Substitutions in a nanobody against a jacalin-type lectin domain

The target is a jacalin-type lectin domain-containing protein from leotiomyceta.

Target sequence: MTPLKTGTKAIVTNSDKGGSSGTAFTLTDNKIAVKKITVWVDNGSGGYSDRKLVKAIKLDWTDGKERERGNKTGTSYSFEFDDNEKVDSLDLWTGDRVDRIKLTTDGGRTFDHGGMDYTGGKGGTKHSEEVGNGILLGFDGRADSNELISLGAVFKEDSD

Starting nanobody, numbered sequentially like the target: QVQLVESGGGSVQAGGSLRLSCAASGSLSDFIAVAWFRQAPGKGREGVAVILRKPDYADAVKGRFTISQDNAKNTLYLQMNSLKPEDTAMYYCAAADDDNLGISIDDPSGFAYWGQGTQVTVSS

Computed backbone of the complex, before any changes:
């Protein structure tokens, strides 16, 4: 998948990681930076009830808008970027659901939440996202009324 | 301001096909999402198909309907095959530009531009 490029600025769109059920969404306008990430971590529904998942995500953007997807149950965790703080890495652990999200920043900070059980094949497969120039714009993904199903990060990219 | 105009609706027997078109007065490639919605009598407007990075569909139409976009003609299409009486509805073309945040076909309020609709009637 080649990232989408525009005339003066480009973005990096990572393919969705996770399941293929639910309904597609985008949580980005491809322009405005995310200010704050909130995730909810809880046991999954149905056949996933024996493991912790990232059940929902909420984004607050620098222009004051906020939006969310998924099922906001369990414990919430938040990360608010400092001014000019950029993402160094973003990893997602997924199978048919989103198990864990981890990001690190050039400010030396880490946000790491979700299921941590990697013994016996539980806890999903790790996917490292392309982070472009480190400015997070949002996420694409899939969700239903019970769960956040998949995520793919969207980042800004410098033009040459 | 972009205008959207649907065409191609009509009456067809169950099992038949129709192709809807939506002509845009501006560039469709500038939108973050383009979609078809429908509304049956006495029901709310429901999402049918969207192009959001890639095509996605409501469960009720998966495998039967295909959304596509021709940027050279600024036209959005909905190919509807194997039509059923429950597909009877007014069909609307919709678009969301980069001022619209948080787009999903589950939420019509995220789409800022709408056509006037074209009627599809499927008889048994």
């Amino acid at each position: 998948m080649t990232p989408l490029k525009t005339g003066t600025k480009a973005i990096v769109t990572n393919s969705d990681k996770g399941g293929s059920s639910g309904t597609a969404f985008t949580l980005t306008d491809n322009k405005i930076a995310v200010k704050k990430i909130t995730v909810w971590v809880d046991n999954g529904s149905g056949g996933y009830s024996d493991r912790k998942l990232v059940k929902a995500i909420k984004l607050d953007w620098t222009d004051g808008k906020e939006r969310e997807r998924g099922n906001k149950t369990g414990t919430s965790y938040s990360f608010e970027f400092d001014d000019n703080e950029k993402v160094d890495s973003l990893d997602l652990w997924t199978g048919d659901r989103v198990d864990r999200i981890k990001l690190t920043t050039d400010g030396g900070r880490t946000f790491d939440h979700g299921g941590m059980d990697y013994t016996g094949g539980k806890g999903g497969t790790k996917h490292s996202e392309e982070v472009g120039n480190g400015i997070l714009l949002g996420f694409d993904g899939r969700a239903d009324s019970n769960e956040l199903i998949s995520l793919g990060a969207v980042f800004k990219e410098d033009s040459d | 301001q972009v205008q959207l105009v649907e065409s191609g609706g009509g009456s067809v027997q169950a099992g038949g096909s129709l192709r809807l078109s939506c002509a845009a007065s501006g560039s469709l490639s500038d939108f973050i999402a383009v979609a078809w919605f429908r509304q049956a009598p006495g029901k709310g407007r429901e999402g049918v198909a969207v192009i959001l990075r890639k095509p996605d569909y409501a469960d009720a139409v998966k495998g039967r309907f295909t959304i596509s976009q021709d940027n050279a003609k600024n036209t959005l299409y909905l190919q509807m095959n194997s039509l059923k009486p429950e597909d009877t509805a007014m069909y609307y073309c919709a678009a969301a530009d980069d001022d619209n945040l948080g787009i999903s076909i589950d939420d019509p309020s995220g789409f800022a531009y709408w056509g006037q609709g074209t009627q599809v009637t499927v008889s048994s």

All structures and binding outcomes here are computed predictions, not measurements.

1. Does the CDR3 variant G102Y retain less affinity than the starting design, our first reference? Prediction: No, about the same. Gly102 offers only a backbone hydrogen bond to target Arg69. Tyrosine also bonds to Arg69 and lies against target Phe25, Leu27, Arg67 and Arg69. Binder Ile32, Leu101 and Ile103 lose packing, which may offset the gain. The reference stays.

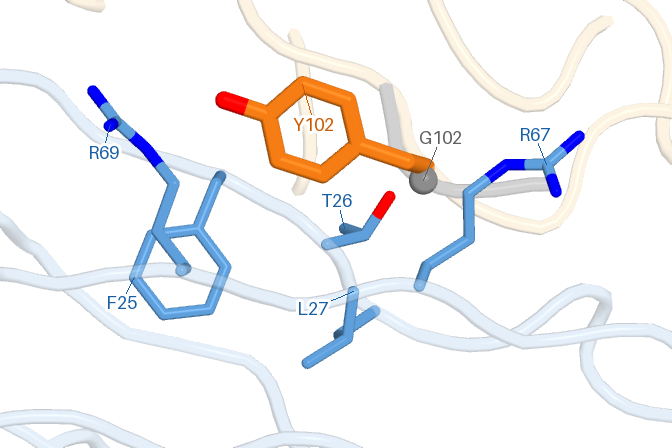
G102Y near target Phe25, Leu27, Arg67 and Arg69, with the old side chain gray, the new one orange and target residues blue. Dashes in these pictures mark polar contacts in a single prediction; the text counts only contacts that most of the models share.

2. G102N would impair recognition of the target. True? Prediction: Not true; recognition stays steady. Asparagine hydrogen-bonds to target Arg69 and touches Leu27 and Arg67, but binder Leu101 and Ile103 again give up packing. Gly102 remains.

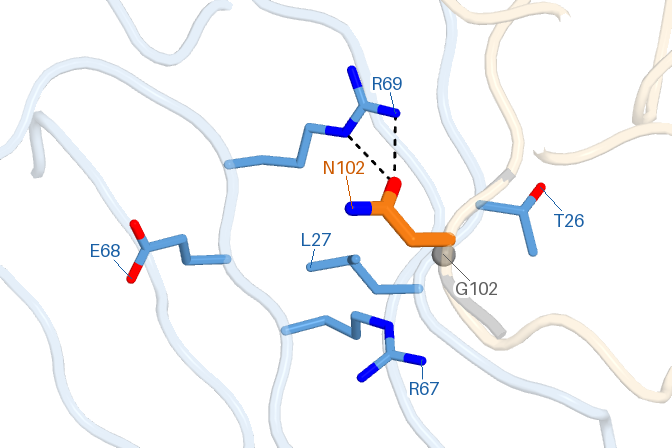
G102N near target Leu27, Arg67 and Arg69.

3. With I32R in CDR1, would the binder hold the target more firmly? Prediction: Yes, more firmly. Isoleucine merely rests against target Asp29, whereas arginine hydrogen-bonds to target Thr26 and the Thr28 backbone. A long hydrogen-bond donor seems to suit this polar patch. The variant becomes the reference.

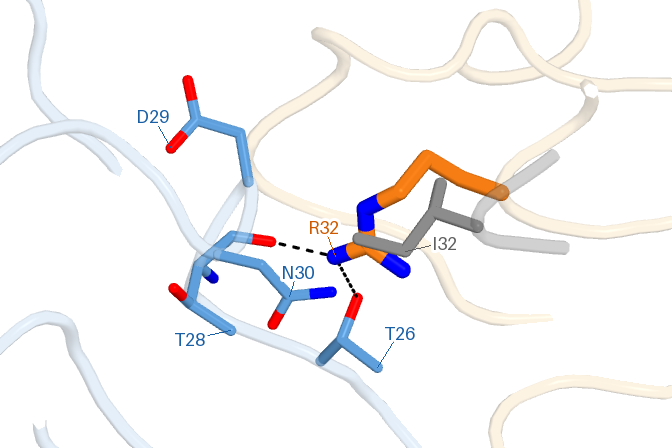
I32R near target Thr26, Thr28 and Asp29.

4. Does the CDR3 variant N100L retain less affinity than the reference? Prediction: Yes, it retains less. Asn100 only grazes target Thr28, Asp29 and Arg67, and leucine only Asp29. Such faint contacts do not explain the loss, though leucine may be a poor match for polar surroundings. Asn100 stays.

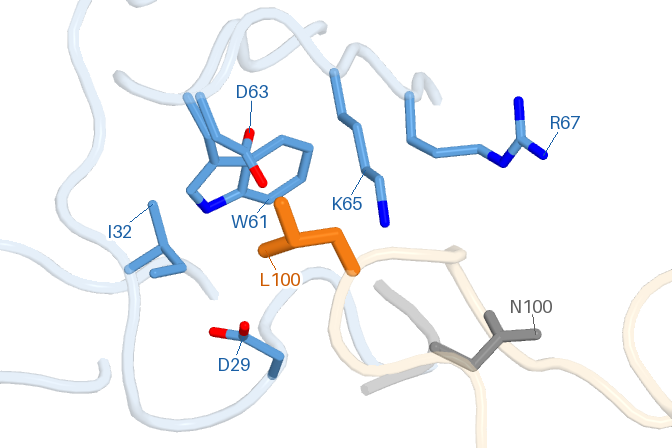
N100L near target Asp29 and Arg67.

5. L101N in CDR3 would impair recognition. True? Prediction: Not true; recognition improves. Like leucine, asparagine pairs its backbone with that of target Thr28 and fits against Thr28, Asp29, Trp61 and Lys65. Its amide adds a hydrogen bond to target Arg67, a plausible source of the gain. Binder Arg32 also trades its bond to target Thr26 for one to the Asp29 backbone. The reference now carries I32R+L101N.

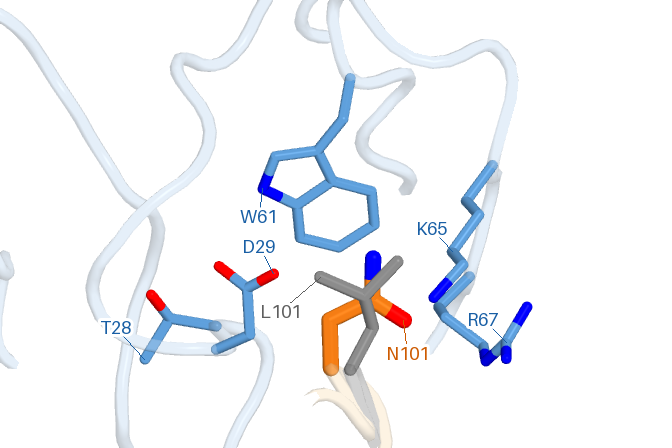
L101N near target Thr28, Asp29, Trp61, Lys65 and Arg67.

6. Given G102D, would the binder hold on more firmly? Prediction: No, about as firmly as before. Where glycine makes only glancing contact, aspartate forms salt bridges with target Arg67 and Arg69. However, binder Asn101 loses its bond to Arg67 and binder Leu52 its contact with target Thr26, so the changes may cancel. The reference is unchanged.

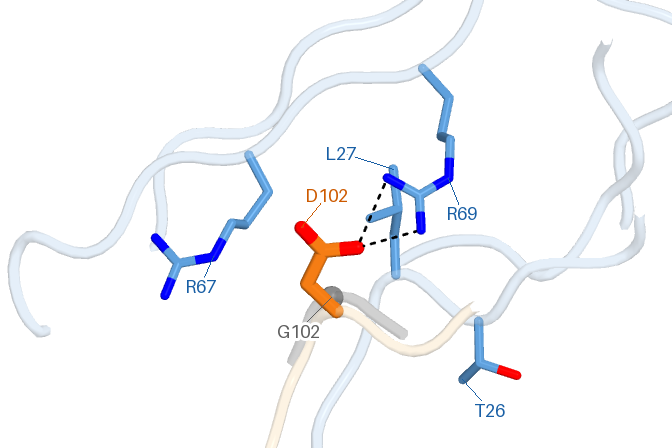
G102D near target Leu27, Arg67 and Arg69.

7. Does the CDR2 variant L52N retain less affinity than the reference? Prediction: Yes, far less. Leucine covers target Ala24, Phe25 and Thr26 along a strand. With asparagine the model finds no reliable binding arrangement, so the new contacts are unknown. This suggests that hydrophobic packing here anchors the interface. Leu52 is kept.

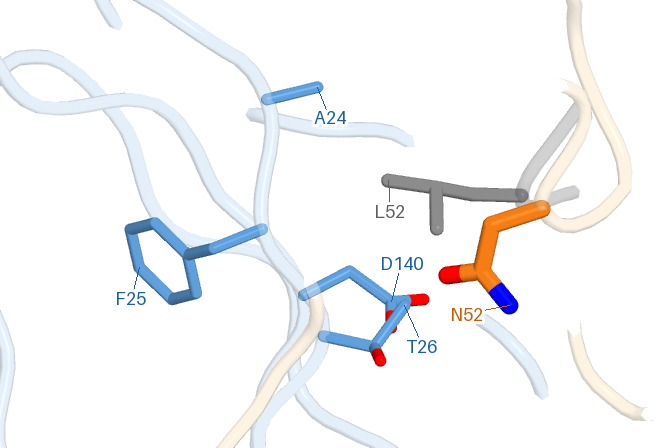
L52N overlaid on the earlier design's pose, near target Ala24, Phe25 and Thr26.

8. I105V in CDR3 would impair recognition. True? Prediction: True, recognition is impaired. Both side chains touch target Thr23, so the contacts leave the result unexplained. Valine, one carbon smaller, may fill the space less well. Ile105 stays.

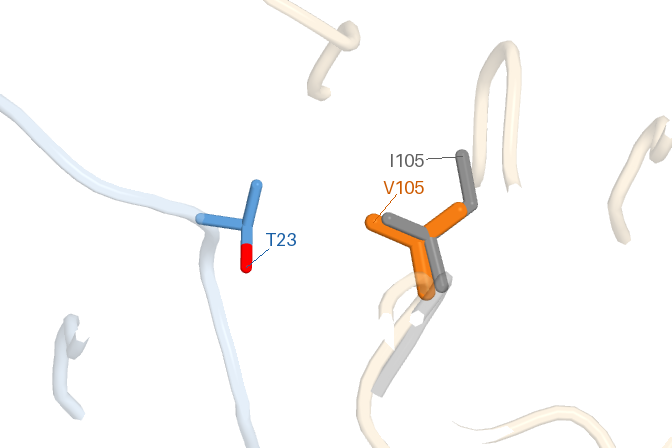
I105V beside target Thr23.

9. With R32S, would the binder grip the target more firmly? Prediction: No, far less firmly. Arginine bonds to the backbone of target Asp29 and lies against Asp29 and Asn30, while serine makes no lasting contact. Binder Arg53 and Asn101 also lose their bonds to target Asn30 and Arg67, respectively. Polarity without reach is apparently not enough, and Arg32 remains.

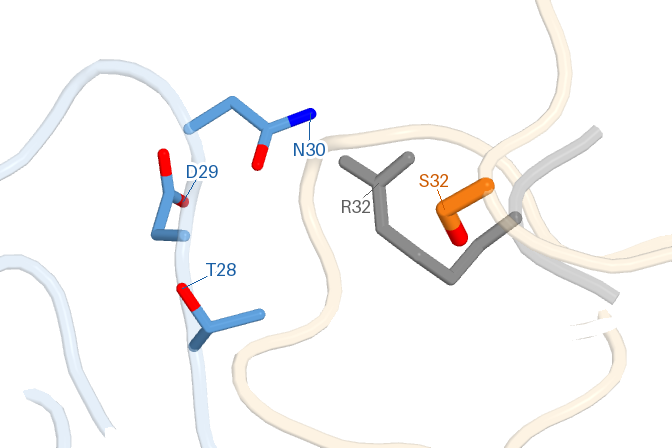
R32S near target Thr28, Asp29 and Asn30.

10. Does the CDR3 variant S104G retain less affinity than the reference? Prediction: No, about the same. Glycine gives up serine's hydrogen bond to the target Ala24 backbone and most of its contact with Phe25. Binder Asp106 shifts from target Thr23 to a salt bridge with Arg69, perhaps compensating. Ser104 stays, although its hydroxyl looks dispensable.

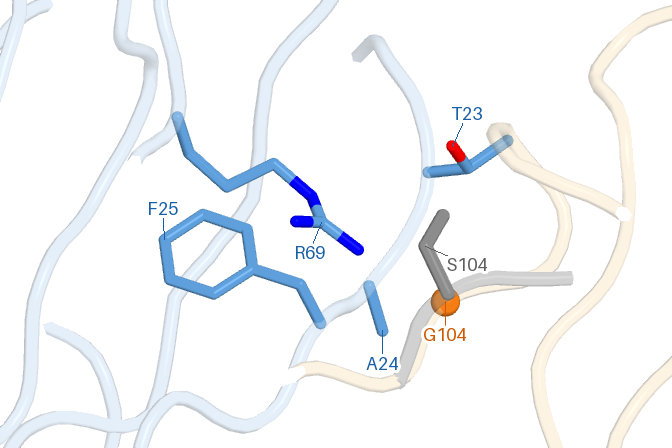
S104G near target Thr23, Ala24, Phe25 and Arg69.

11. N101W would impair recognition. True? Prediction: True, and severely. Tryptophan keeps the backbone pairing with target Thr28 and touches Asp29, Trp61, Lys65 and Arg67, but lacks the hydrogen bond to Arg67. Binder Arg32 and Asp99 lose their bonds to target Asp29 and Lys65, respectively. The ring may be too bulky for a site that accepts leucine and asparagine. Asn101 is retained.

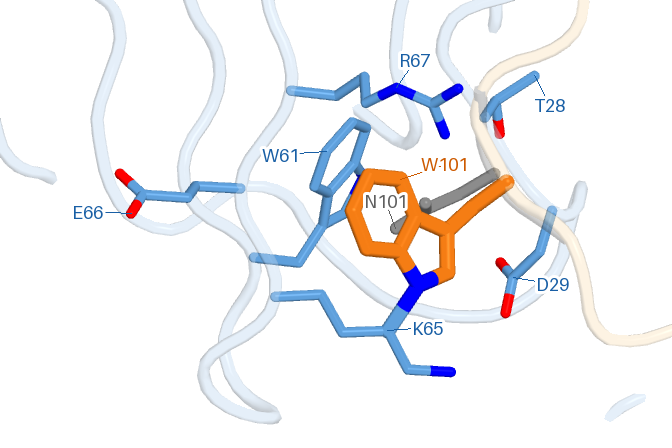
N101W near target Thr28, Asp29, Trp61, Lys65 and Arg67.

12. Given S104Y, would the binder hold on more firmly? Prediction: No, far less firmly. Tyrosine leans on target Phe25 and Arg69 and drops the bond to Ala24. Since glycine loses that bond harmlessly, bulk is the likelier problem. Binder Arg53 shifts its contacts and Arg32 lets go of target Asp29, consistent with a disturbed fit. The reference stands.

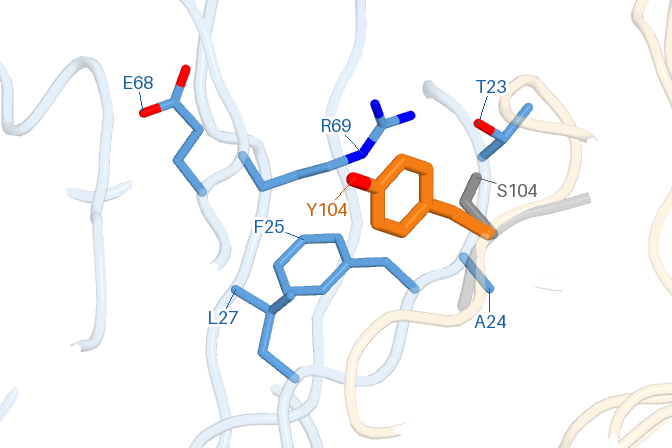
S104Y near target Ala24, Phe25 and Arg69.

13. Does the N101D variant retain less affinity than the reference? Prediction: Yes, far less. Aspartate keeps the backbone pairing with target Thr28 and turns the hydrogen bond to Arg67 into a salt bridge, so the contacts offer little explanation. Neutral leucine and asparagine both fit here, and a negative charge may be costly beside target Asp29 and Trp61. Asn101 stays.

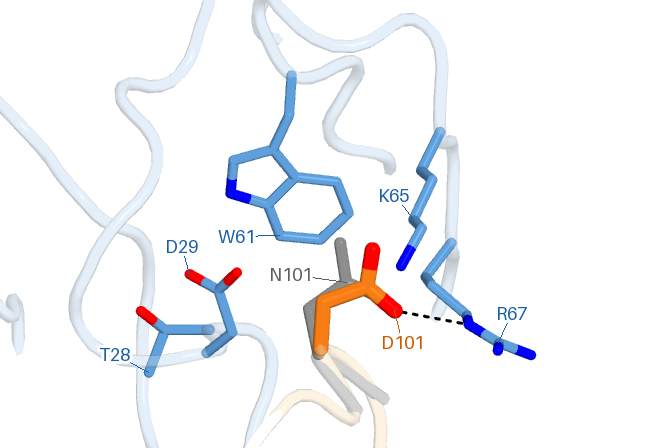
N101D near target Thr28, Asp29, Trp61, Lys65 and Arg67.

14. G102Y, applied to the I32R+L101N reference, would impair recognition. True? Prediction: Not true; recognition improves. Replacing a glycine that scarcely meets the target, tyrosine again covers target Phe25, Leu27, Arg67 and Arg69 and hydrogen-bonds to Arg69. This time binder Asp106 and Asp107 gain salt bridges to target Arg69 and Arg67, respectively, and binder Arg32 regains its bond to target Thr26. The same substitution is neutral in round 1, so its benefit seems to depend on Arg32, Asn101 or both. Tyr102 joins the reference.

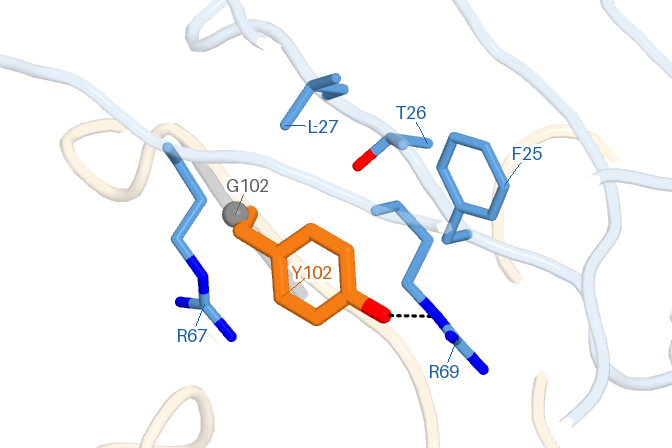
G102Y near target Phe25, Leu27, Arg67 and Arg69.

15. With I103F in CDR3, would the binder hold the target more firmly? Prediction: No, far less firmly. Both residues hydrogen-bond to target Thr26 backbone to backbone, and the ring adds no packing on the target. Binder Arg32 moves from target Thr26 to the Asp29 backbone. That hardly accounts for so large a loss; phenylalanine may crowd its neighbours. Ile103 remains.

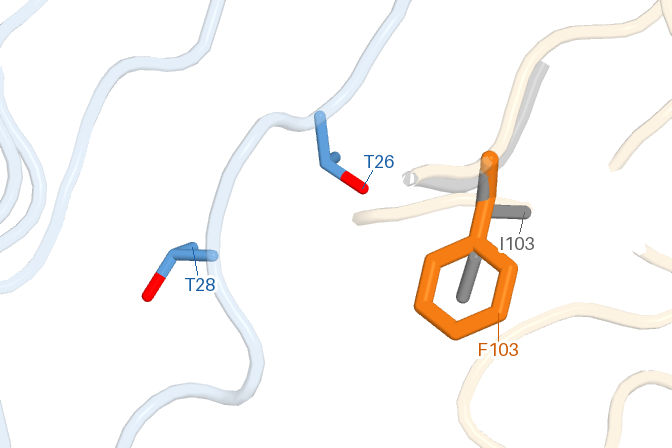
I103F near target Thr26 and Thr28.

16. Does the R32L variant retain less affinity than the reference? Prediction: Yes, far less. Arginine's bonds to target Thr26 and the Thr28 backbone vanish, and leucine only brushes Thr28, Asp29 and Asn30. Binder Asp107 also loses its salt bridge to target Arg67. Alongside isoleucine and serine, this suggests that the site needs both length and hydrogen-bond donors. Arg32 is kept.

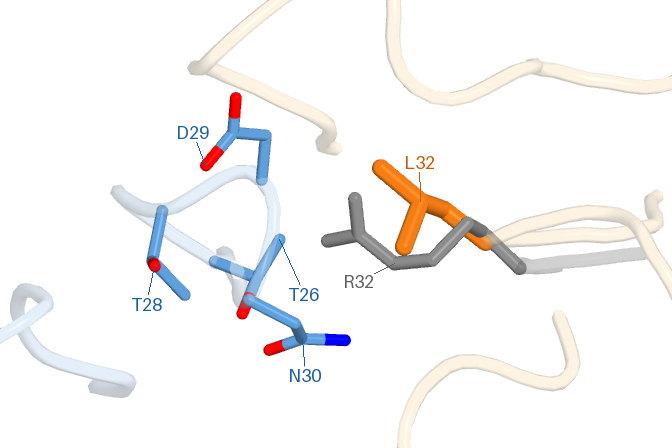
R32L near target Thr26, Thr28, Asp29 and Asn30.

17. D98L in CDR3 would impair recognition. True? Prediction: True, recognition is impaired. Asp98 is only loosely in touch with target Asp29 and Lys31, and leucine with Asp29 alone. Binder Arg32 also loses its packing against Asp29. Aspartate may help through attraction to Lys31, with which it forms a salt bridge in the starting design. Asp98 stays.

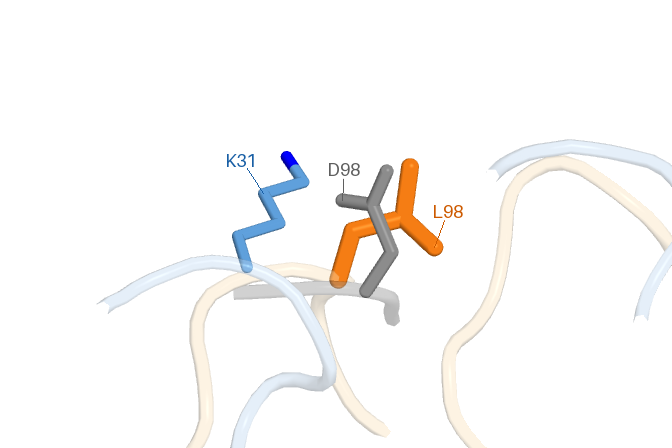
D98L near target Lys31.

The best design overall carries I32R+L101N+G102Y. It is predicted to bind far better than the starting nanobody, and its interface is modelled with confidence.

Final sequence: QVQLVESGGGSVQAGGSLRLSCAASGSLSDFRAVAWFRQAPGKGREGVAVILRKPDYADAVKGRFTISQDNAKNTLYLQMNSLKPEDTAMYYCAAADDDNNYISIDDPSGFAYWGQGTQVTVSS

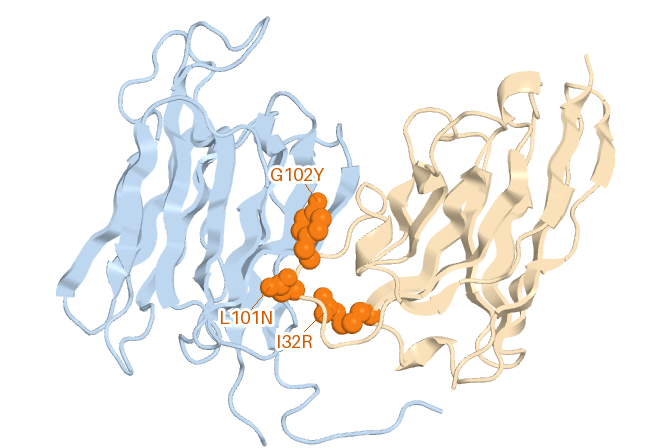
The final complex, with the target pale blue, the binder pale orange and side chains that differ from the start as orange spheres.

What does this target want from a binder? The predictions favor close contact along target Ala24 to Asp29, with hydrophobic binder Leu52 over the strand and the backbones of binder positions 101 and 103 paired with target Thr28 and Thr26. They favor a long hydrogen-bond donor, arginine, at binder position 32 and a compact, neutral amide at 101. With those in place, tyrosine at 102 is preferred against target Phe25, Leu27, Arg67 and Arg69, while 104 should stay small. Binder Arg53, Asp56, Asp99, Asp106 and Asp107 form modelled salt bridges with target Asp140, Arg142, Lys31, Arg69 and Arg67, respectively, though none is tested by substitution.

In the binder, the predictions argue most strongly against serine or leucine at 32, asparagine at 52, aspartate at 101, and aromatic rings at 101, 103 or 104. They also disfavor leucine at 98 or 100 and valine at 105. An added salt bridge is no guarantee of better predicted binding, as aspartate at 101 and 102 shows.